A tyrosine on a helix of the target, flanked by a pair of isoleucines on one side and a lysine on the other, sat at the centre of the site in this exercise. The target was an archaeal DUF1922 domain-containing protein, and the binder was an antibody Fv.

Target sequence: MVEYYVITCPYCGEYLACKVGARTKTCTLCGRRFEVRKARILRKVRDGREASIIIRYLKAKKAGISEQLYGKGGSEHHV

Starting antibody: VH: EVQLQQSGAEVVRSGASVKLSCTASGFTITRWAIHWVKQRPEKGLEWIGWILGGIVTNYVPKFQGKATMTADTSSNTAYLQLSSLTSEDTAVYYCNAERLSPREPLDYWGQGTLVTVSA VL: DIVMTQSQKFMSTSVGDRVSITCKASQNIGLALAWYQQKPGQSPKLMIYSASRRYTGVPDRFTGSGSGTDFTLTISNMQSEDLADYFCQQGLGLTFTFGAGTKLELK

Co-folded model of the target and the binder:
């Protein structure tokens, strides 16, 4: 049984999963490779299914906050 | 109509366990985050944890080992089990269903269940 | 853990007043702040989410403001039905905590 970490990319903040014990991860959004120890670990989960469930929730929360940072016709300030 | 119906009040002995239920109508609980919240008189609201997708749990550290959250898809019911009860566990326990969206979250509360722990 | 501090446990007010309830987070939570209203014998009711967005059905006399660590719920033209306990709640990431609450009372 392979456990996972749910983490944030230290470069762009994207929510990612990596296997427990992995030394590096490549961000699926910005493409940068980084050491897992330098990323913020949000929690450990039992498998990839649970990681996916949490990441979907976190992305939905982030999307709601991004919309609320917009002014009329403006650009995002915090993403 | 969306509703969360919680089980009735409980009087239980110190040291025992109790299992509270929260049954949803009008939506499927596995598509929502189900939160459990404790409220003691004059202590305000304490977040116990949530169960997400009916399977992923997250607990506040003080409730780790005290509380166990589960869900039953067939009955559309979330459960909170409290173990090794003490007088500190006497409280009203709420379930809360949340579904996030980019525009406005959906947020529904059960009516609460009073648990009274007797000596 | 992120601690949410509501420095005033009680606030005395009168109908028609402008009331401001404050909430302070122990670390930057951005806009991940909600306000809940609770009346005696009732479940909490979501009033404000994402710091400043009114939930459907909430009167426009309720205004949320702030970001980062300092947040305010303002009730303009206070009404008798607004007498309640008010809780702030942070929901940054996967962690959730409530403030201790502020009870609005008549003078």
């Amino acid at each position: 049984m392979v456990e996972y970490y749910v983490i944030t990319c230290p470069y762009c903040g994207e929510y990612l999963a990596c296997k427990v014990g992995a030394r590096t991860k490549t961000c699926t959004l910005c493409g940068r490779r980084f050491e897992v120890r330098k990323a913020r670990i949000l929690r450990k989960v039992r498998d990839g299914r649970e990681a996916s469930i949490i990441i979907r929730y976190l992305k939905a929360k982030k999307a709601g906050i991004s919309e609320q940072l917009y002014g009329k016709g403006g650009s995002e300030h915090h993403v | 109509e969306v509703q969360l119906q919680q089980s009735g009040a409980e009087v239980v002995r110190s040291g025992a366990s109790v299992k509270l239920s929260c049954t949803a109508s009008g939506f499927t609980i596995t598509r929502w985050a189900i939160h459990w919240v404790k409220q003691r008189p004059e202590k305000g609201l304490e977040w116990i944890g949530w169960i997400l997708g009916g399977i992923v749990t997250n607990y506040v550290p003080k409730f780790q080992g005290k509380a166990t959250m589960t869900a039953d898809t067939s009955s559309n019911t979330a459960y909170l089990q409290l173990s090794s009860l003490t007088s500190e566990d006497t409280a009203v326990y709420y379930c809360n269903a949340e579904r996030l969206s980019p525009r406005e979250p959906l947020d529904y509360w059960g009516q609460g269940t009073l648990v009274t722990v007797s000596a | 853990d992120i601690v949410m501090t509501q420095s005033q446990k009680f606030m005395s007010t009168s109908v028609g007043d402008r009331v401001s309830i404050t909430c302070k987070a122990s670390q930057n939570i951005g806009l991940a702040l909600a306000w809940y209203q609770q009346k005696p014998g009732q479940s909490p009711k979501l009033m404000i989410y994402s710091a400043s967005r009114r939930y459907t059905g909430v009167p426009d006399r309720f205004t949320g403001s702030g970001s980062g660590t300092d947040f305010t719920l303002t009730i303009s033209n206070m009404q008798s039905e607004d007498l309640a306990d008010y809780f702030c709640q942070q929901g940054l990431g996967l962690t959730f905590t409530f403030g201790a609450g502020t009870k609005l009372e008549l003078k």

Every structure and effect described here was computed, and none was confirmed by experiment. Antibody residues are labelled HC (heavy chain) or LC (light chain) and numbered sequentially along each chain; residues without either label belong to the target.

In the starting model, the central Tyr57 formed a hydrogen bond with HC Glu98 and lay against HC Leu52 and HC Leu100. The second HC loop covered Ile53 and Ile54, backbone groups of the third LC loop held Lys61, and the second LC loop met Gln68. Each variant was built on, and compared with, the best design so far, called the baseline.

When we introduced arginine in place of HC Ile55, predicted binding held steady. The isoleucine had rested against Arg49 and Ile53. Arginine kept those contacts and added salt bridges to Asp47 and Glu50, but it also brought its positive charge near Arg49, which may have offset the attraction. Elsewhere, LC Ser50 lost its hydrogen bond to Gln68. The change was not kept.

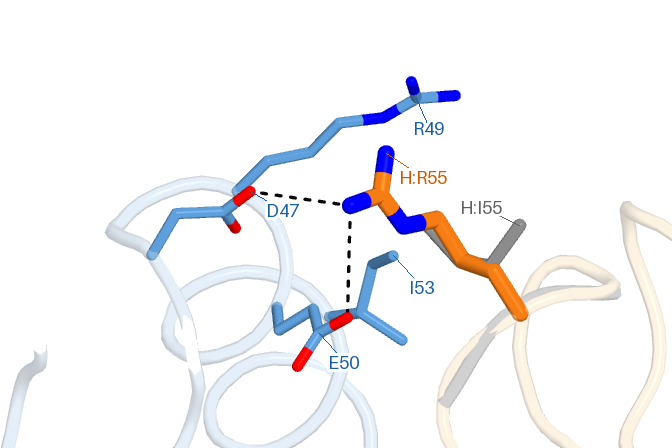
Arginine (orange) in place of HC Ile55 (gray), with target Asp47, Arg49, Glu50 and Ile53 in blue. These views use one predicted model apiece and draw its polar contacts as dashes; the text goes by what most predictions agree on, which may be fewer bonds.

Consider aspartate in place of HC Thr28, isoleucine in place of HC Val56 and aspartate in place of LC Leu92. Predicted affinity was neither raised nor lowered, so the baseline stood. Neither aspartate found a lasting partner on the target. The isoleucine covered Glu50, Ile53 and Ile54 just as valine had, suggesting that its extra carbon added little.

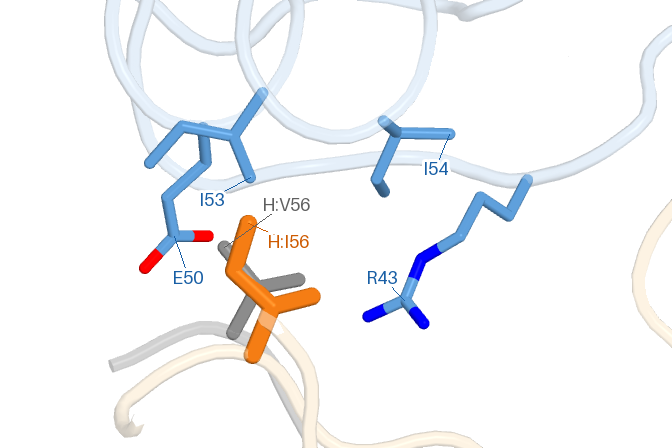
Isoleucine in place of HC Val56, with target Arg43, Glu50, Ile53 and Ile54.

For valine in place of LC Phe96, predicted binding improved, and this variant became the baseline. The phenylalanine had only grazed Tyr57 and Lys61, and valine made no consistent contact. HC Leu52 and LC Leu94 both lost touch with Ile54, and the hydrogen bond from LC Ser50 to Gln68 disappeared. These contacts did not explain the gain, though removing a bulky ring may have let nearby loops settle more comfortably.

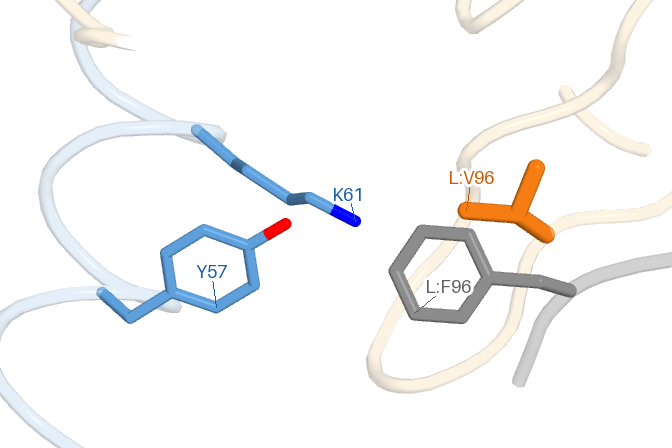
Valine in place of LC Phe96, with target Tyr57 and Lys61.

When we put valine in place of HC Leu100, we saw steady binding in the model, and leucine stayed. Both side chains lay against Tyr57, Ala60 and Lys61. The ring, the methyl group and the lysine's carbon chain offered a nonpolar surface, which the shorter valine apparently covered about as well.

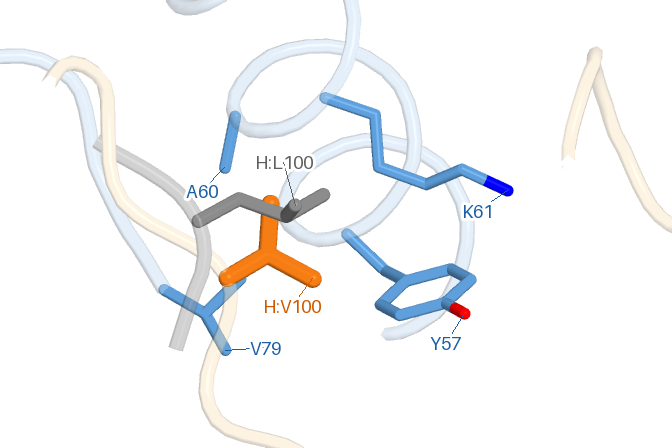
Valine in place of HC Leu100, with target Tyr57, Ala60 and Lys61.

Take leucine in place of HC Pro102, alanine in place of LC Ser50 and glycine in place of LC Arg53. Computed affinity remained level, and none was kept. The proline had touched Glu67 and made a backbone hydrogen bond to Gln68, whereas leucine leaned on Ala63. Alanine still met Gln68, but glycine gave up the arginine's hydrogen bond to that residue's backbone and most of its packing. HC Trp50 and HC Leu52 gained contact with Ile54, perhaps compensating.

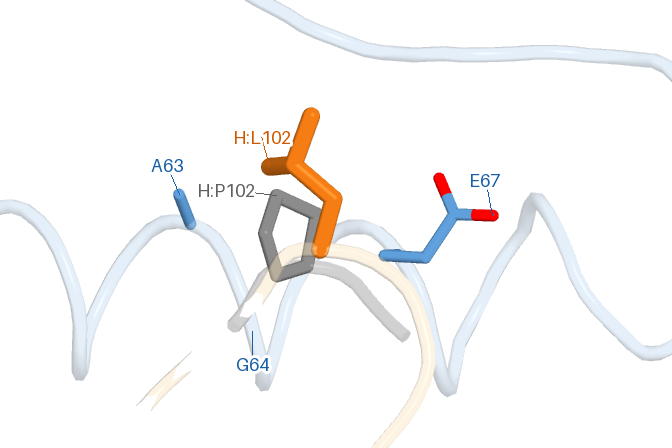
Leucine in place of HC Pro102, with target Ala63, Gly64 and Glu67.

With aspartate in place of LC Thr95, predicted binding persisted unchanged, as did the baseline. A carboxylate near a lysine can form a salt bridge, but only at a suitable distance and angle. Here the aspartate, like the threonine before it, merely brushed Lys61.

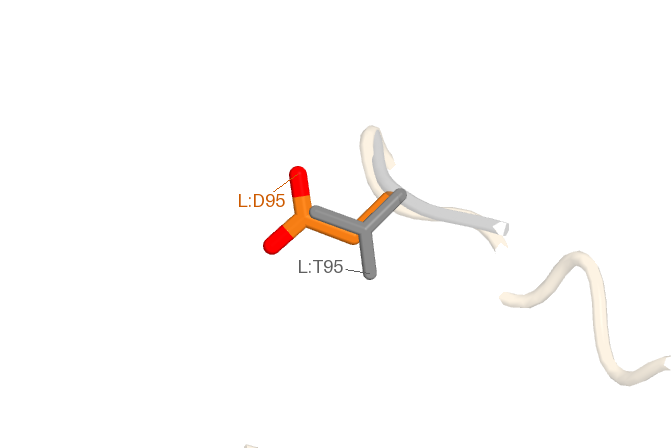
Aspartate in place of LC Thr95, with no target residue near enough to draw.

Introducing valine in place of HC Pro102 left modelled binding steady, and proline was retained. Valine preserved the contact with Glu67 but lost the backbone hydrogen bond to Gln68, while HC Trp50 and HC Leu52 again closed on Ile54. Together with the earlier leucine variant, this suggested that neither the proline ring nor that bond was essential.

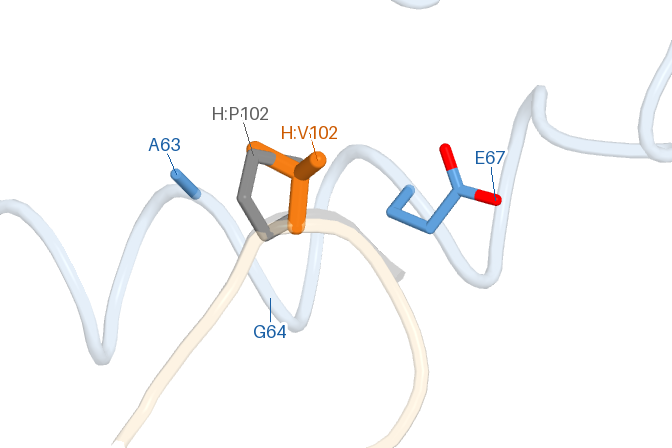
Valine in place of HC Pro102, with target Ala63, Gly64 and Glu67.

Consider leucine in place of HC Asn58. Expected affinity neither rose nor fell, and the change was set aside. The asparagine had hydrogen bonded to Arg43 in the starting model, but in this baseline it scarcely reached that residue, and leucine came no nearer to engaging it. There was probably little polar interaction left to lose. Nearby, LC Leu94 slipped off Arg43, while HC Trp50 met Tyr57 and HC Leu52 met Ile54.

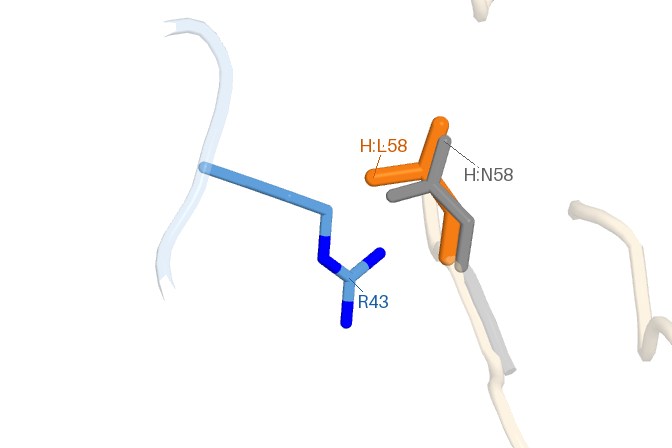
Leucine in place of HC Asn58, with target Arg43.

For glutamate in place of HC Thr57, isoleucine in place of LC Leu31 and lysine in place of LC Gly93, predicted binding deteriorated, and all were discarded. Glutamate kept the backbone hydrogen bond to Arg43 and added a salt bridge to Arg46, and isoleucine covered Ile65 and Leu69 as leucine had. Lysine preserved the backbone bond to Lys61 and reached Leu58, but placed its charge near Arg40. That repulsion, or the loss of glycine's conformational freedom, may have outweighed the new contacts, although no change was tested alone.

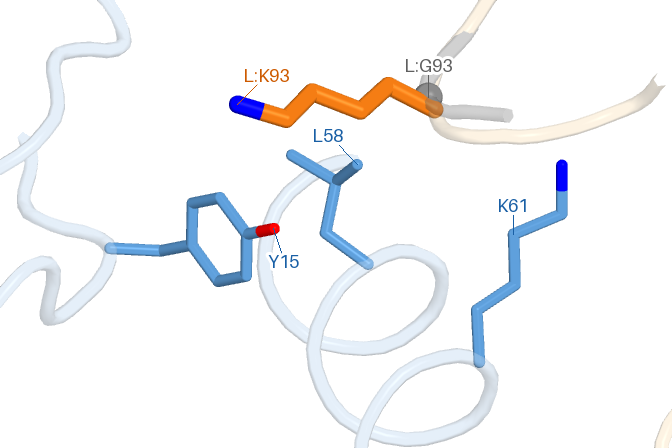
Lysine in place of LC Gly93, with target Tyr15, Leu58 and Lys61.

When we introduced tryptophan in place of LC Tyr49, a framework residue, computed binding stayed about the same, and tyrosine remained. The tyrosine had rested on Gln68, whereas the larger ring found no stable contact. HC Trp50 meanwhile picked up Tyr57. Either the two shifts balanced or the framework contact contributed little.

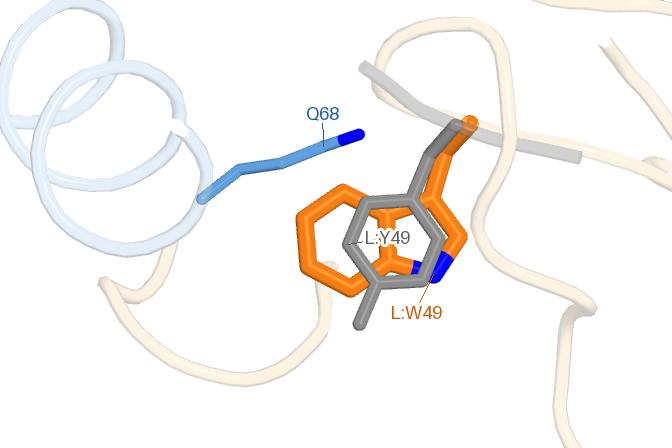
Tryptophan in place of LC Tyr49, with target Gln68.

Take tyrosine in place of LC Leu31. Predicted affinity was no higher or lower, so the baseline held. Leucine had spanned the hydrophobic pair Ile65 and Leu69, while tyrosine touched only Leu69. This patch seemed to tolerate an aromatic ring without rewarding its size.

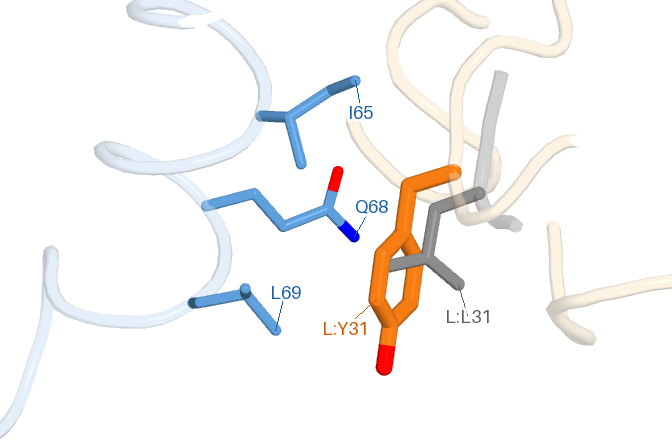
Tyrosine in place of LC Leu31, with target Ile65, Gln68 and Leu69.

With isoleucine in place of HC Leu100, modelled binding was essentially unchanged, and leucine again stayed. Isoleucine met the same Tyr57, Ala60 and Lys61. Since leucine, valine and isoleucine fared alike, the position appeared to accept an aliphatic side chain with little regard for its branching.

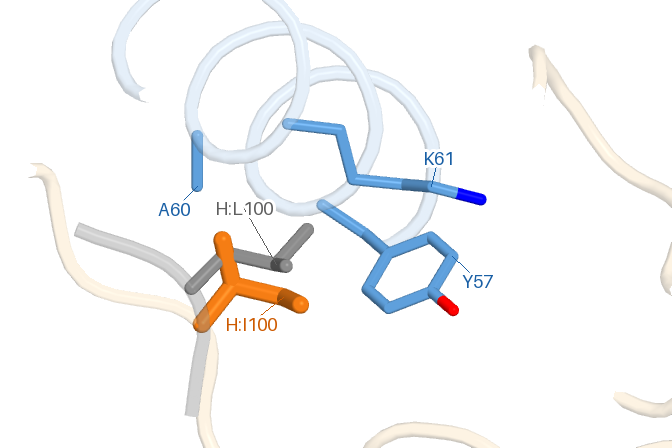
Isoleucine in place of HC Leu100, with target Tyr57, Ala60 and Lys61.

When we introduced arginine in place of HC Ser101, arginine in place of HC Pro105 and tyrosine in place of LC Leu92, we saw tighter predicted binding, and all three entered the baseline. The serine had skimmed Gly64, but neither the proline nor the new arginines contacted the target consistently. Tyrosine, like leucine, only grazed Lys61. The new packing lay elsewhere, with HC Trp50 and HC Leu52 on Ile54 and HC Glu98 on Tyr57. An indirect effect on loop shape was plausible, but similar contacts had appeared in neutral variants, so the gain remained unexplained and no single change could be credited.

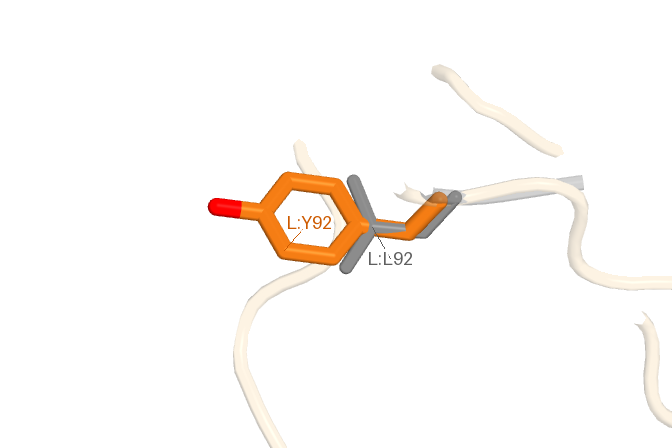
Tyrosine in place of LC Leu92, with no target residue near enough to draw.

Consider arginine in place of HC Ile55 on this new baseline. Predicted affinity was again neither raised nor lowered, and isoleucine stayed. Arginine retained the packing against Arg49 and Ile53 and bridged to Asp47 and Glu50, still close to the like charge of Arg49. That repulsion and the cost of stripping water from charged groups may have cancelled the benefit in both backgrounds.

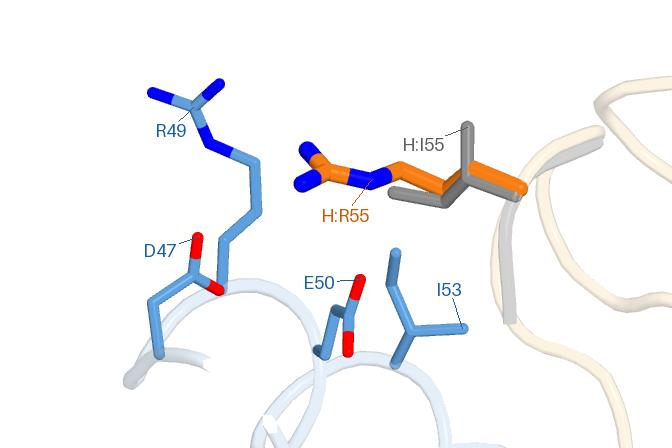
Arginine in place of HC Ile55, with target Asp47, Arg49, Glu50 and Ile53.

For isoleucine in place of LC Leu31, serine in place of LC Tyr49 and asparagine in place of LC Gly91, expected binding persisted unchanged, and none was adopted. Isoleucine still covered Ile65 and Leu69, and serine hardly reached Gln68, much like tyrosine in this baseline. Asparagine kept the glycine's hydrogen bond to Lys61, a backbone interaction that need not depend on the side chain.

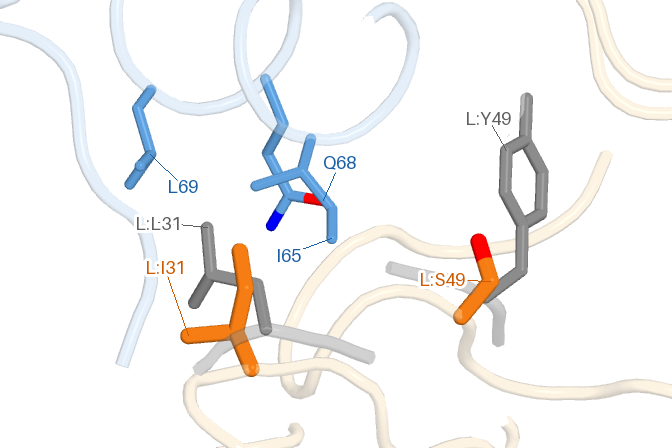
Isoleucine in place of LC Leu31 and serine in place of LC Tyr49, with target Ile65, Gln68 and Leu69.

The best design overall carried valine in place of LC Phe96, tyrosine in place of LC Leu92, and arginines in place of HC Ser101 and HC Pro105. It was predicted to bind far better than the starting antibody, although confidence in its modelled interface was only moderate.

Final antibody: VH: EVQLQQSGAEVVRSGASVKLSCTASGFTITRWAIHWVKQRPEKGLEWIGWILGGIVTNYVPKFQGKATMTADTSSNTAYLQLSSLTSEDTAVYYCNAERLRPRERLDYWGQGTLVTVSA VL: DIVMTQSQKFMSTSVGDRVSITCKASQNIGLALAWYQQKPGQSPKLMIYSASRRYTGVPDRFTGSGSGTDFTLTISNMQSEDLADYFCQQGYGLTVTFGAGTKLELK

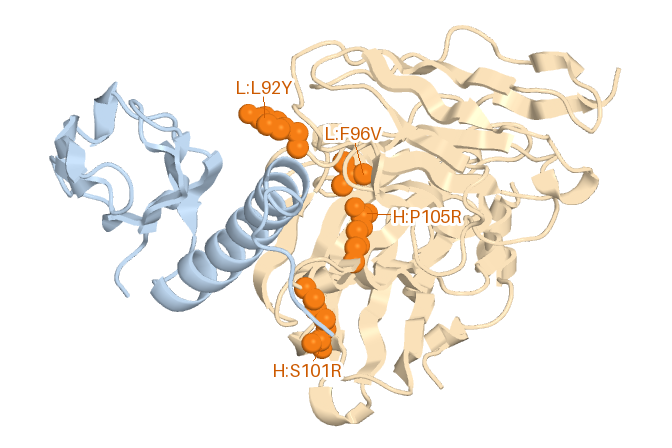
The whole final complex, with the target in pale blue, the antibody in pale orange and the side chains that differ from the start as orange spheres.

Taken together, the predictions favored a binder that laid nonpolar side chains along the target's helix. HC Trp50, HC Leu52, HC Ile55 and HC Val56 covered the patch around Ile53 and Ile54. HC Ala33, HC Leu52 and an aliphatic residue at HC position 100 surrounded Tyr57, with HC Glu98 as its hydrogen bond partner. LC Leu94 and LC Leu31 extended the hydrophobic cover to Leu42 and Leu58 and to Ile65 and Leu69, respectively. Backbone groups at HC Thr57 held Arg43, and those at LC Gly91 and LC Gly93 held Lys61. At the polar edge, HC Arg103 paired with Glu67, while LC Ser50, LC Ser52 and LC Arg53 met Gln68.

The predicted gains came from third-loop positions with little direct contact: a smaller side chain at LC position 96, and the two HC arginines together with LC Tyr92. Extra salt bridges from the second HC loop and swaps among similar hydrophobic residues brought no net advantage. The combination to avoid was HC Glu57, LC Ile31 and LC Lys93, in which the positive charge near Arg40 was a plausible but unproven culprit.